# Mutating a minibinder against the molybdopterin synthase sulfur carrier subunit

The target is the molybdopterin synthase sulfur carrier subunit: MPAARVTVRYWAAARDAAGVREETIEADTLAALFTTVAARHGGDLPALLRRCSYLVDDQPVGRRDPAGVVLRDGAVVEALPPFAGG

The starting binder is: MSDEEFREIIREMLRHVPPPKQTLARKIAAVIKAQARENGWSPDEVRAMANIYVEGLREEAEEEAAAQ

Backbone model:
Amino acid sequence: MPAARVTVRYWAAARDAAGVREETIEADTLAALFTTVAARHGGDLPALLRRCSYLVDDQPVGRRDPAGVVLRDGAVVEALPPFAGG
Amino acid sequence: MSDEEFREIIREMLRHVPPPKQTLARKIAAVIKAQARENGWSPDEVRAMANIYVEGLREEAEEEAAAQ
Repeated sequence: MPAARVTVRYWAAARDAAGVREETIEADTLAALFTTVAARHGGDLPALLRRCSYLVDDQPVGRRDPAGVVLRDGAVVEALPPFAGG
Repeated sequence: MSDEEFREIIREMLRHVPPPKQTLARKIAAVIKAQARENGWSPDEVRAMANIYVEGLREEAEEEAAAQ
């Protein structure tokens, strides 16, 4: 049973940590997206994603539990890290 | 920082964002505001963050224009 195919777009420090501007991830929830990214990427990106704010199809996730954030097929997720100074 | 100071920083940010990216930039600005409030960012930190996003948004707009 295929999961939703979503585009995650990385910004600022997340872009640097990911090494790409965007990638396609199969995930039905934001929590599943984190798991898939952690499996694909080493380094600092998985931990950084836990500190990011997110837009899903231009809507803020806010403080919702990532496991409760459902992703539709074709969704676009923007990963917006906090200011880190470096 | 004050709401007026934040609005001035965002106004300046949006002046540098290409038209195709304006809607996304406004959504990003709302996220920056929430982050700044939660983390107590100074105006200089908000400007630094805004400038980073402007550069990324400009790069995307240029790549999209070149790809047509």

All structures and binding changes here are computed predictions, not measurements.

## 1. W41→Q and G56→N

The binder's loop residue W41 rests on target P82 and F83, while G56, in helix 3, grazes target W11 and R15. What is the predicted effect of W41→Q with G56→N?

Positive, so this candidate becomes the parent sequence. Q41 keeps only F83, while N56 lies against W11 and R15 and hydrogen-bonds to the target's A12 backbone. Asparagine plausibly fills space that glycine leaves empty, though neither mutation is tested alone.

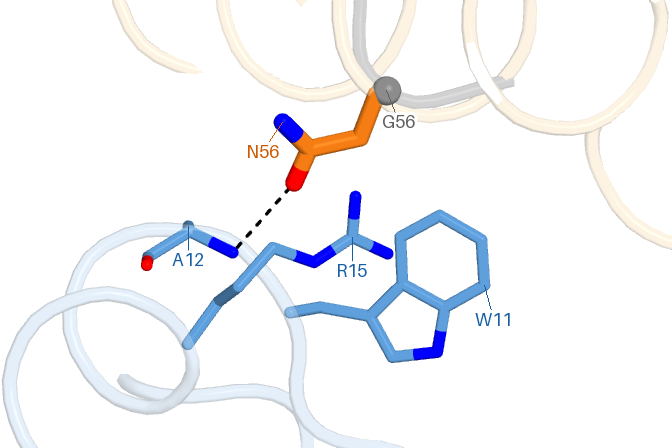
G56→N beside target W11, A12 and R15, with the old side chain gray, the new orange and target residues blue. The close-ups each come from a single predicted structure, whose polar contacts are dashed; the text goes by what most predictions agree on, which may be fewer bonds.

## 2. L57→K

L57, in helix 3, leans on target W11. Should L57→K count as a gain-of-binding mutation?

No, predicted binding falls sharply, and no reliable complex emerges. A charged side chain probably suits that aromatic surface poorly.

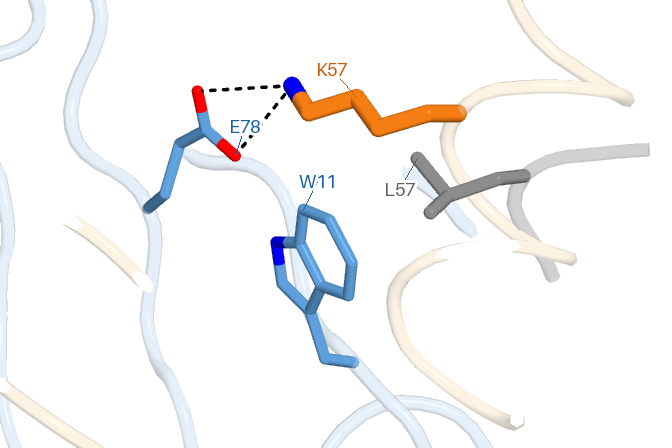
L57→K beside target W11 and E78.

## 3. M49→Q

M49, in helix 3, touches target P81 and F83. Is M49→Q harmful or helpful?

Neither, the prediction suggests, so methionine stays. Q49 keeps F83 and hydrogen-bonds to the P81 backbone, perhaps making up for its less hydrophobic character.

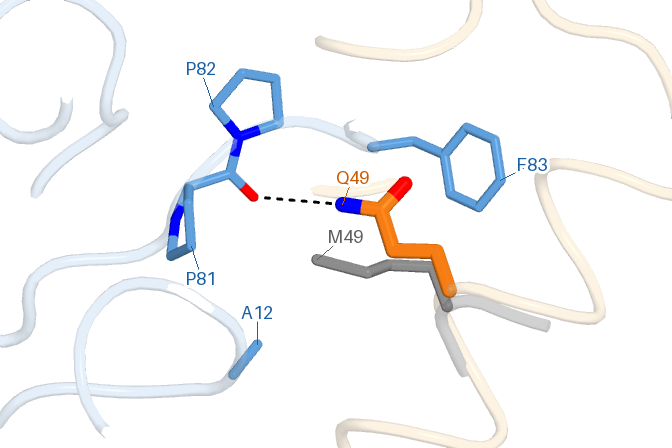
M49→Q beside target P81 and F83.

## 4. L24→R, Q35→M and N56→G

In helix 2, L24 touches target W11 and E78, and Q35 hydrogen-bonds to target S53 and the L80 backbone. N56 bonds to target A12. Would adopting L24→R, Q35→M and N56→G improve our hit?

No, it is a major predicted setback, with no dependable binding arrangement. Removing two hydrogen-bonding amides may be responsible, but so may the arginine.

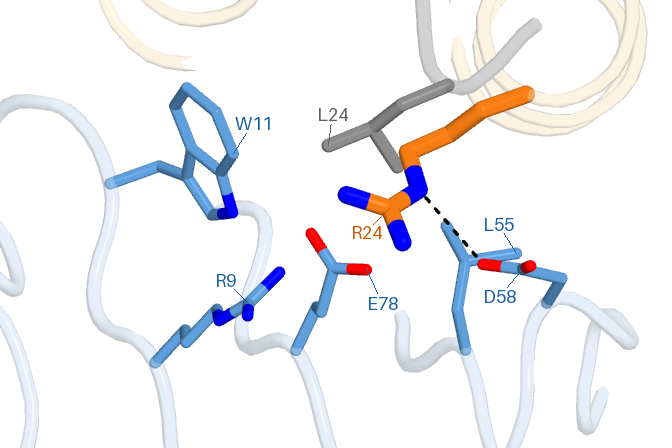
L24→R beside target R9, W11 and E78.

## 5. L24→H, Y53→L and E60→D

L24 and helix 3's Y53 and E60 all touch target W11. Y53 also meets target L80, and E60 forms salt bridges with target R9 and R15. How do L24→H, Y53→L and E60→D affect modelled binding?

The effect is neutral, and the parent sequence stands. H24 hydrogen-bonds to target E78, L53 keeps W11 and L80, and D60 leaves R9 and W11, pairing with target R15 and R21. Gains and losses may cancel.

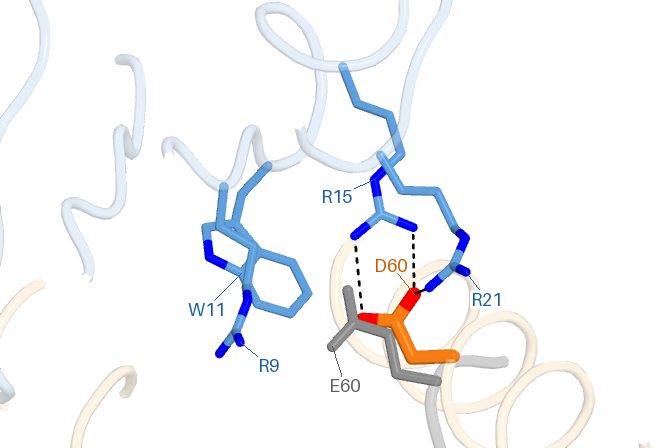
E60→D beside target R9, R15 and R21.

## 6. M49→A and L57→V

M49 covers target P81 and F83, and L57 meets target W11. Does a candidate with M49→A and L57→V gain binding?

No, the computed loss is large. A49 still reaches F83 and V57 still reaches W11, but binder E59 loses its salt bridge to target R15. The smaller side chains probably fill the interface less well.

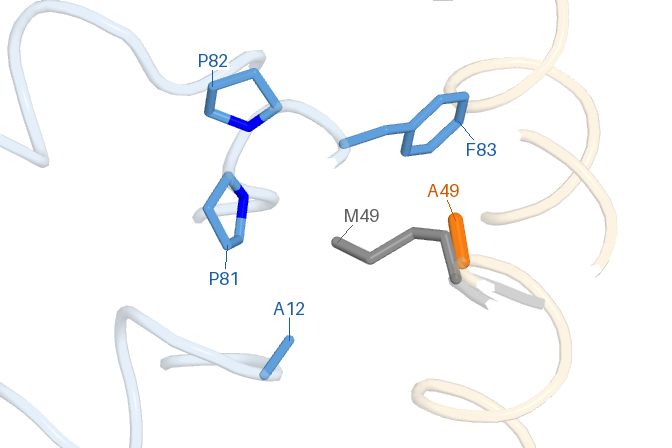
M49→A beside target P81 and F83.

## 7. Y53→L

Y53 sits against target W11 and L80. Does Y53→L alone help or harm?

It harms predicted binding. L53 keeps W11 but loses L80, suggesting that the larger ring spans them better. The accompanying mutations in candidate 5 may compensate for this cost.

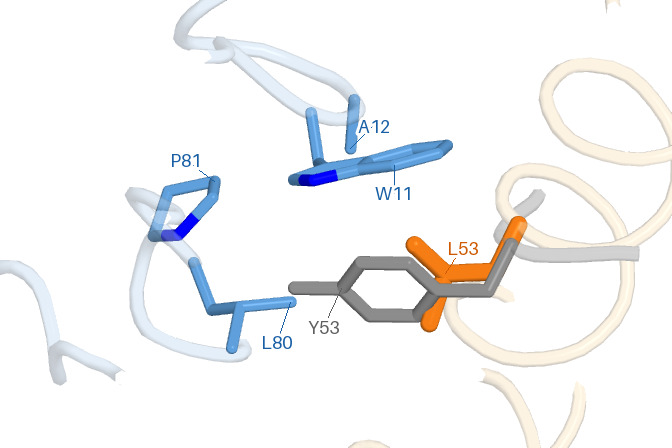
Y53→L beside target W11 and L80.

## 8. L24→R, E45→Q and N56→G

L24 and N56 both contact target W11, while E45, in helix 3, skims target F83 and G86. Would switching to L24→R, E45→Q and N56→G be an improvement?

No, a severe setback is predicted. Q45 settles on F83, but R24 leaves W11, pairing with target E78 near the like-charged target R9. G56 loses the bond to target A12. Candidate 4 shares these last two mutations, casting suspicion on both.

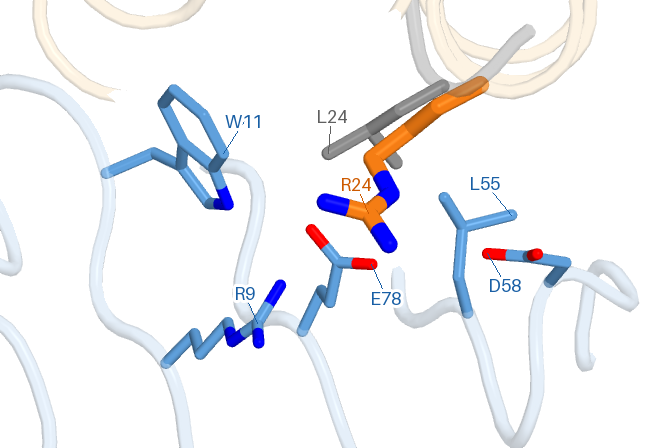
L24→R beside target R9, W11 and E78.

## 9. Q41→Y

Q41, in the binder's loop, touches target F83. What is the expected effect of Q41→Y?

Positive, and the parent sequence takes it on. Y41 lies against F83 and hydrogen-bonds to its backbone. Tyrosine likely suits this site by combining an aromatic ring with a polar group.

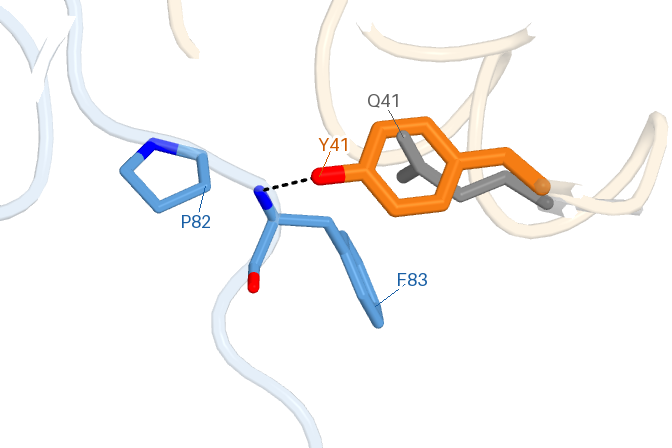
Q41→Y beside target P82 and F83.

## 10. K27→F, E45→Q and M49→Q

K27, in helix 2, rests on target L55, while E45 and M49 meet target F83. Should K27→F, E45→Q and M49→Q be considered a gain?

No, modelled binding weakens. F27 touches target L55 and D58, Q49 keeps F83, and Q45 nearly leaves it. Losing a positive charge near the acidic D58 may contribute.

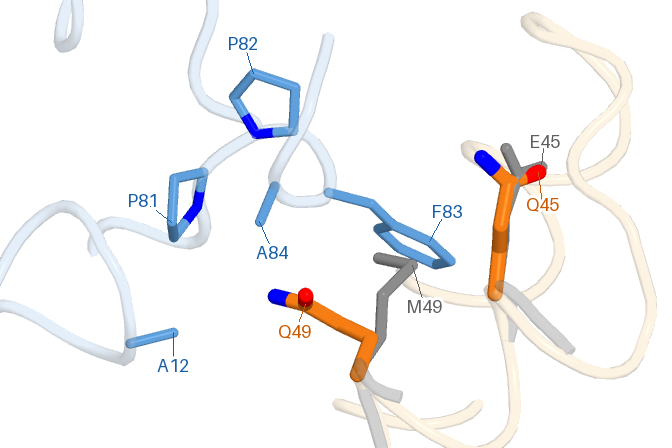
M49→Q and E45→Q beside target P82, F83 and A84.

## 11. I28→M, Q35→R and L57→W

I28, in helix 2, contacts target L80, Q35 bonds to target S53 and L80, and L57 meets target W11. Are I28→M, Q35→R and L57→W harmful or helpful?

Very harmful, by prediction, leaving no trustworthy placement of the binder. The longer or bulkier side chains may crowd the interface.

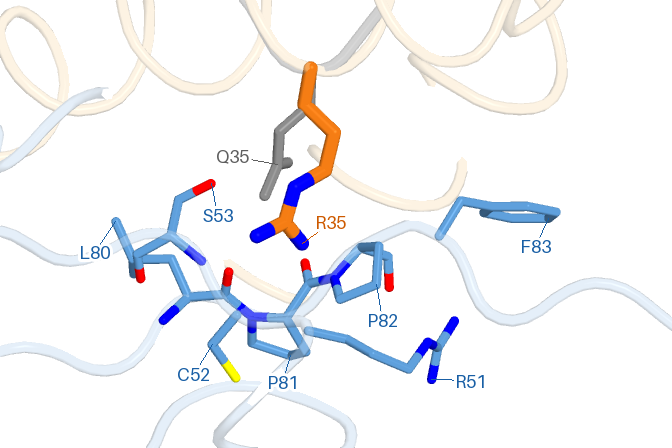
Q35→R, overlaid on the earlier design's pose, beside target S53 and L80.

## 12. E45→Q

E45 lies against target F83. Would E45→Q alone improve our hit?

No, the predicted change is lateral, and glutamate stays. Q45 also touches F83, so charge seems unimportant here.

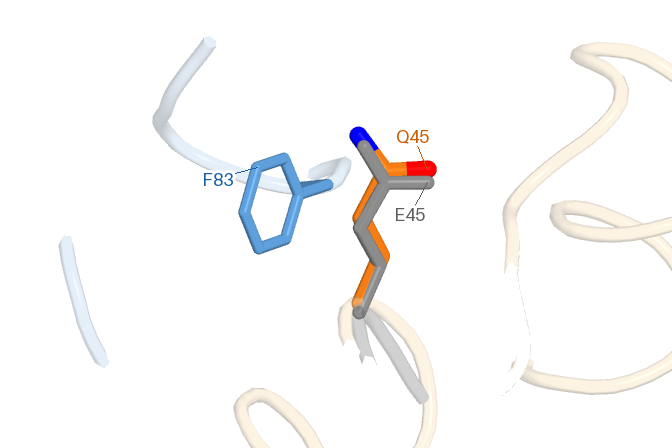
E45→Q beside target F83.

## 13. R11→E and M49→Q

The binder's R11, in helix 1, makes no lasting target contact, while M49 touches target F83. What effect do R11→E and M49→Q have on computed binding?

Negative. E11 stays out of contact and Q49 keeps F83, so the contacts do not explain the loss.

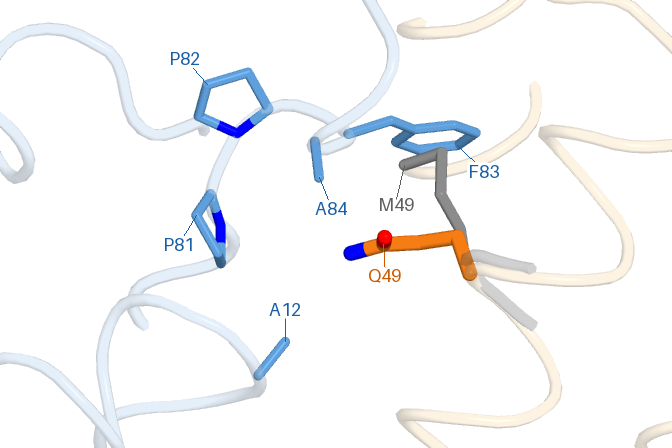
M49→Q beside target P81 and F83.

## 14. Y53→S

Y53 now spans target W11, A12 and L80. Is Y53→S a gain-of-binding mutation?

No, predicted binding drops steeply, and the complex cannot be modelled reliably. Serine probably leaves a hollow that leucine, with its milder loss, partly fills.

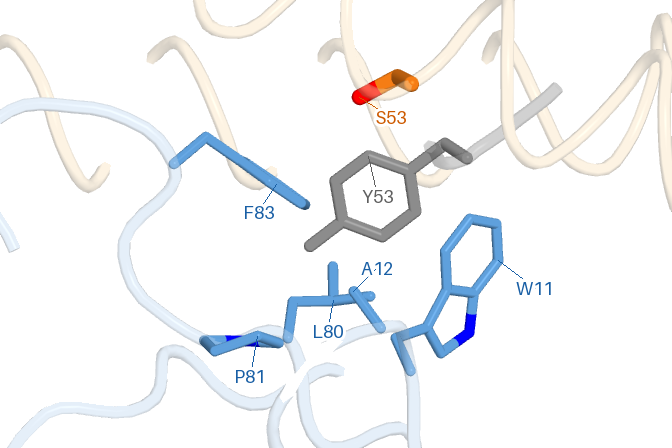
Y53→S beside target W11, A12 and L80.

## 15. M49→F

M49 rests on target F83. Is M49→F helpful or harmful?

Harmful, the modelling suggests. F49 reaches target P82 as well as F83, but binder K27 loses target L55. The rigid ring may shift the binder's seating.

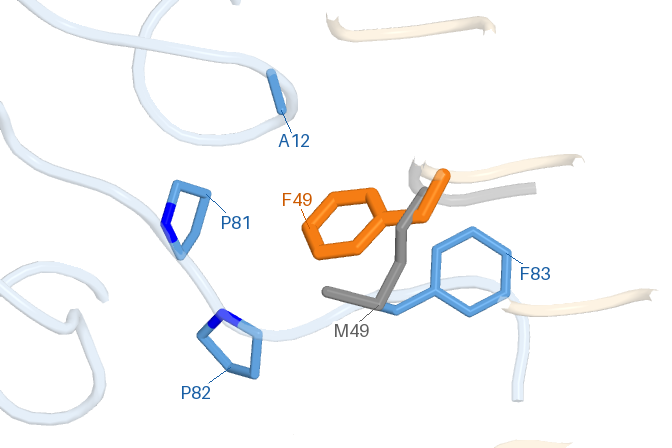
M49→F beside target P82 and F83.

## 16. Y53→R and N56→S

Y53 covers target W11, A12 and L80, and N56 bonds to the A12 backbone. Would Y53→R with N56→S improve on the parent sequence?

No, it is a large computed setback, with no credible bound structure. Arginine brings charge to a hydrophobic patch, and serine may be too short for the backbone bond.

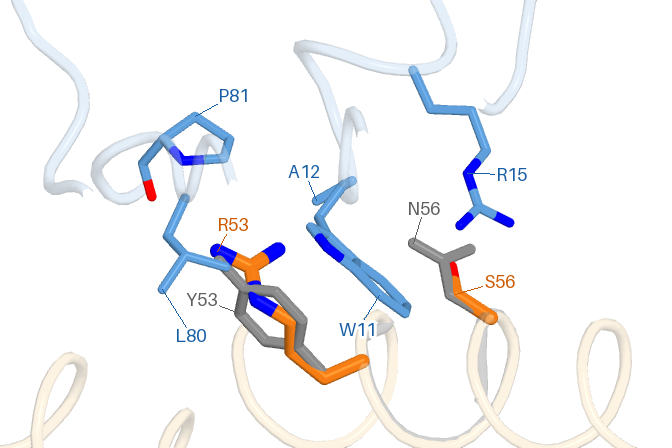
Y53→R and N56→S, overlaid on the earlier design's pose, beside target W11, A12 and L80.

## 17. E45→M, N56→L and L57→N

E45 touches target F83, N56 bonds to target A12, and L57 contacts target W11. What is the predicted effect of E45→M, N56→L and L57→N?

Strongly negative, and the binder's position becomes uncertain. Exchanging the polar and hydrophobic neighbours at 56 and 57 probably mismatches both.

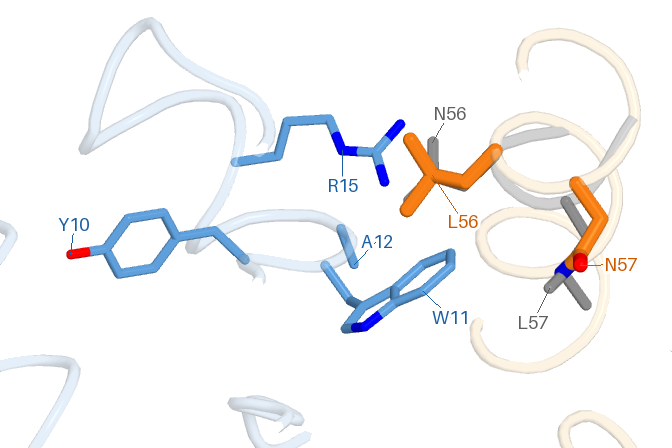
N56→L and L57→N, overlaid on the earlier design's pose, beside target W11, A12 and R15.

## 18. T23→S, M49→Q and E63→A

T23, in helix 2, has no regular target partner. M49 touches target F83, and E63, in helix 3, pairs with target R21. Do T23→S, M49→Q and E63→A gain binding?

Yes, a gain is predicted, and all three are kept. S23 remains uninvolved, Q49 keeps F83, and A63 gives up the salt bridge. Binder I28 and I32 now reach target W11 and F83 respectively. A snugger helix 2 may explain the gain, but no single mutation can be credited.

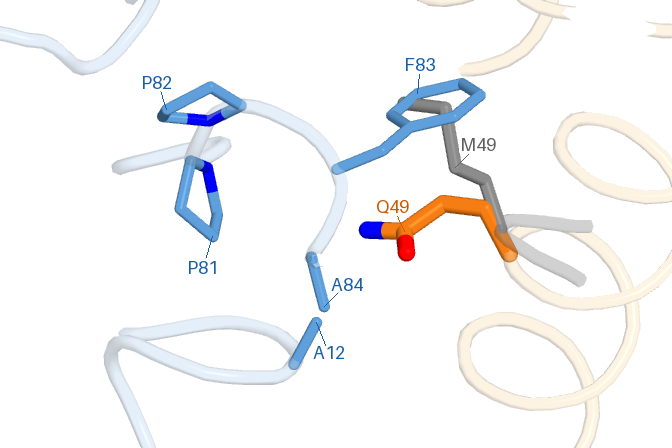
M49→Q beside target P81 and F83.

## What the predictions favor

Candidate 18 is the best overall, with far better predicted binding than the start. It carries T23→S, W41→Y, M49→Q, G56→N and E63→A: MSDEEFREIIREMLRHVPPPKQSLARKIAAVIKAQARENGYSPDEVRAQANIYVENLREEAEAEAAAQ

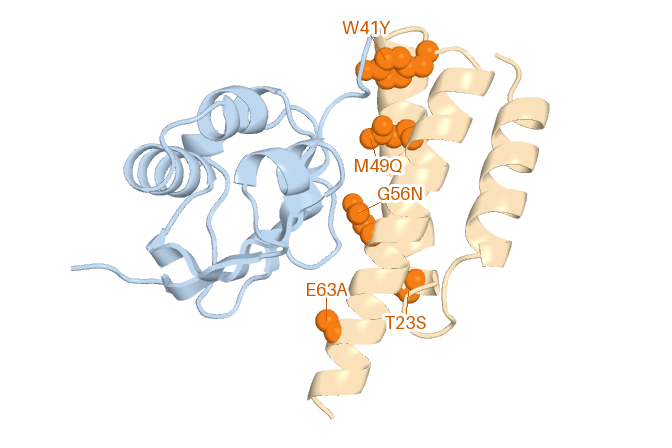
The final complex, with the target pale blue, the binder pale orange and side chains that differ from the start as orange spheres.

The predictions favor hydrophobic cover over target W11, L55 and L80, supplied by binder L24, I28, V31, Y53 and L57. Single mutations most clearly support a large aromatic at 53 and leucine over lysine at 57. At target F83, they favor tyrosine over glutamine at binder position 41, while 45 accepts glutamate or glutamine. Position 49 accepts methionine or glutamine, the latter with mixed results in combinations.

Around this core, the favored design uses the amides of Q35 and N56 to bond to the target's backbone, and the acidic E59 and E60 to meet its arginine cluster of R9, R15 and R21. The predictions discourage shrinking the core side chains, placing positive charge against target W11 and putting phenylalanine at binder position 49. They also argue against replacing Q35 or N56, though that evidence comes only from combined mutations.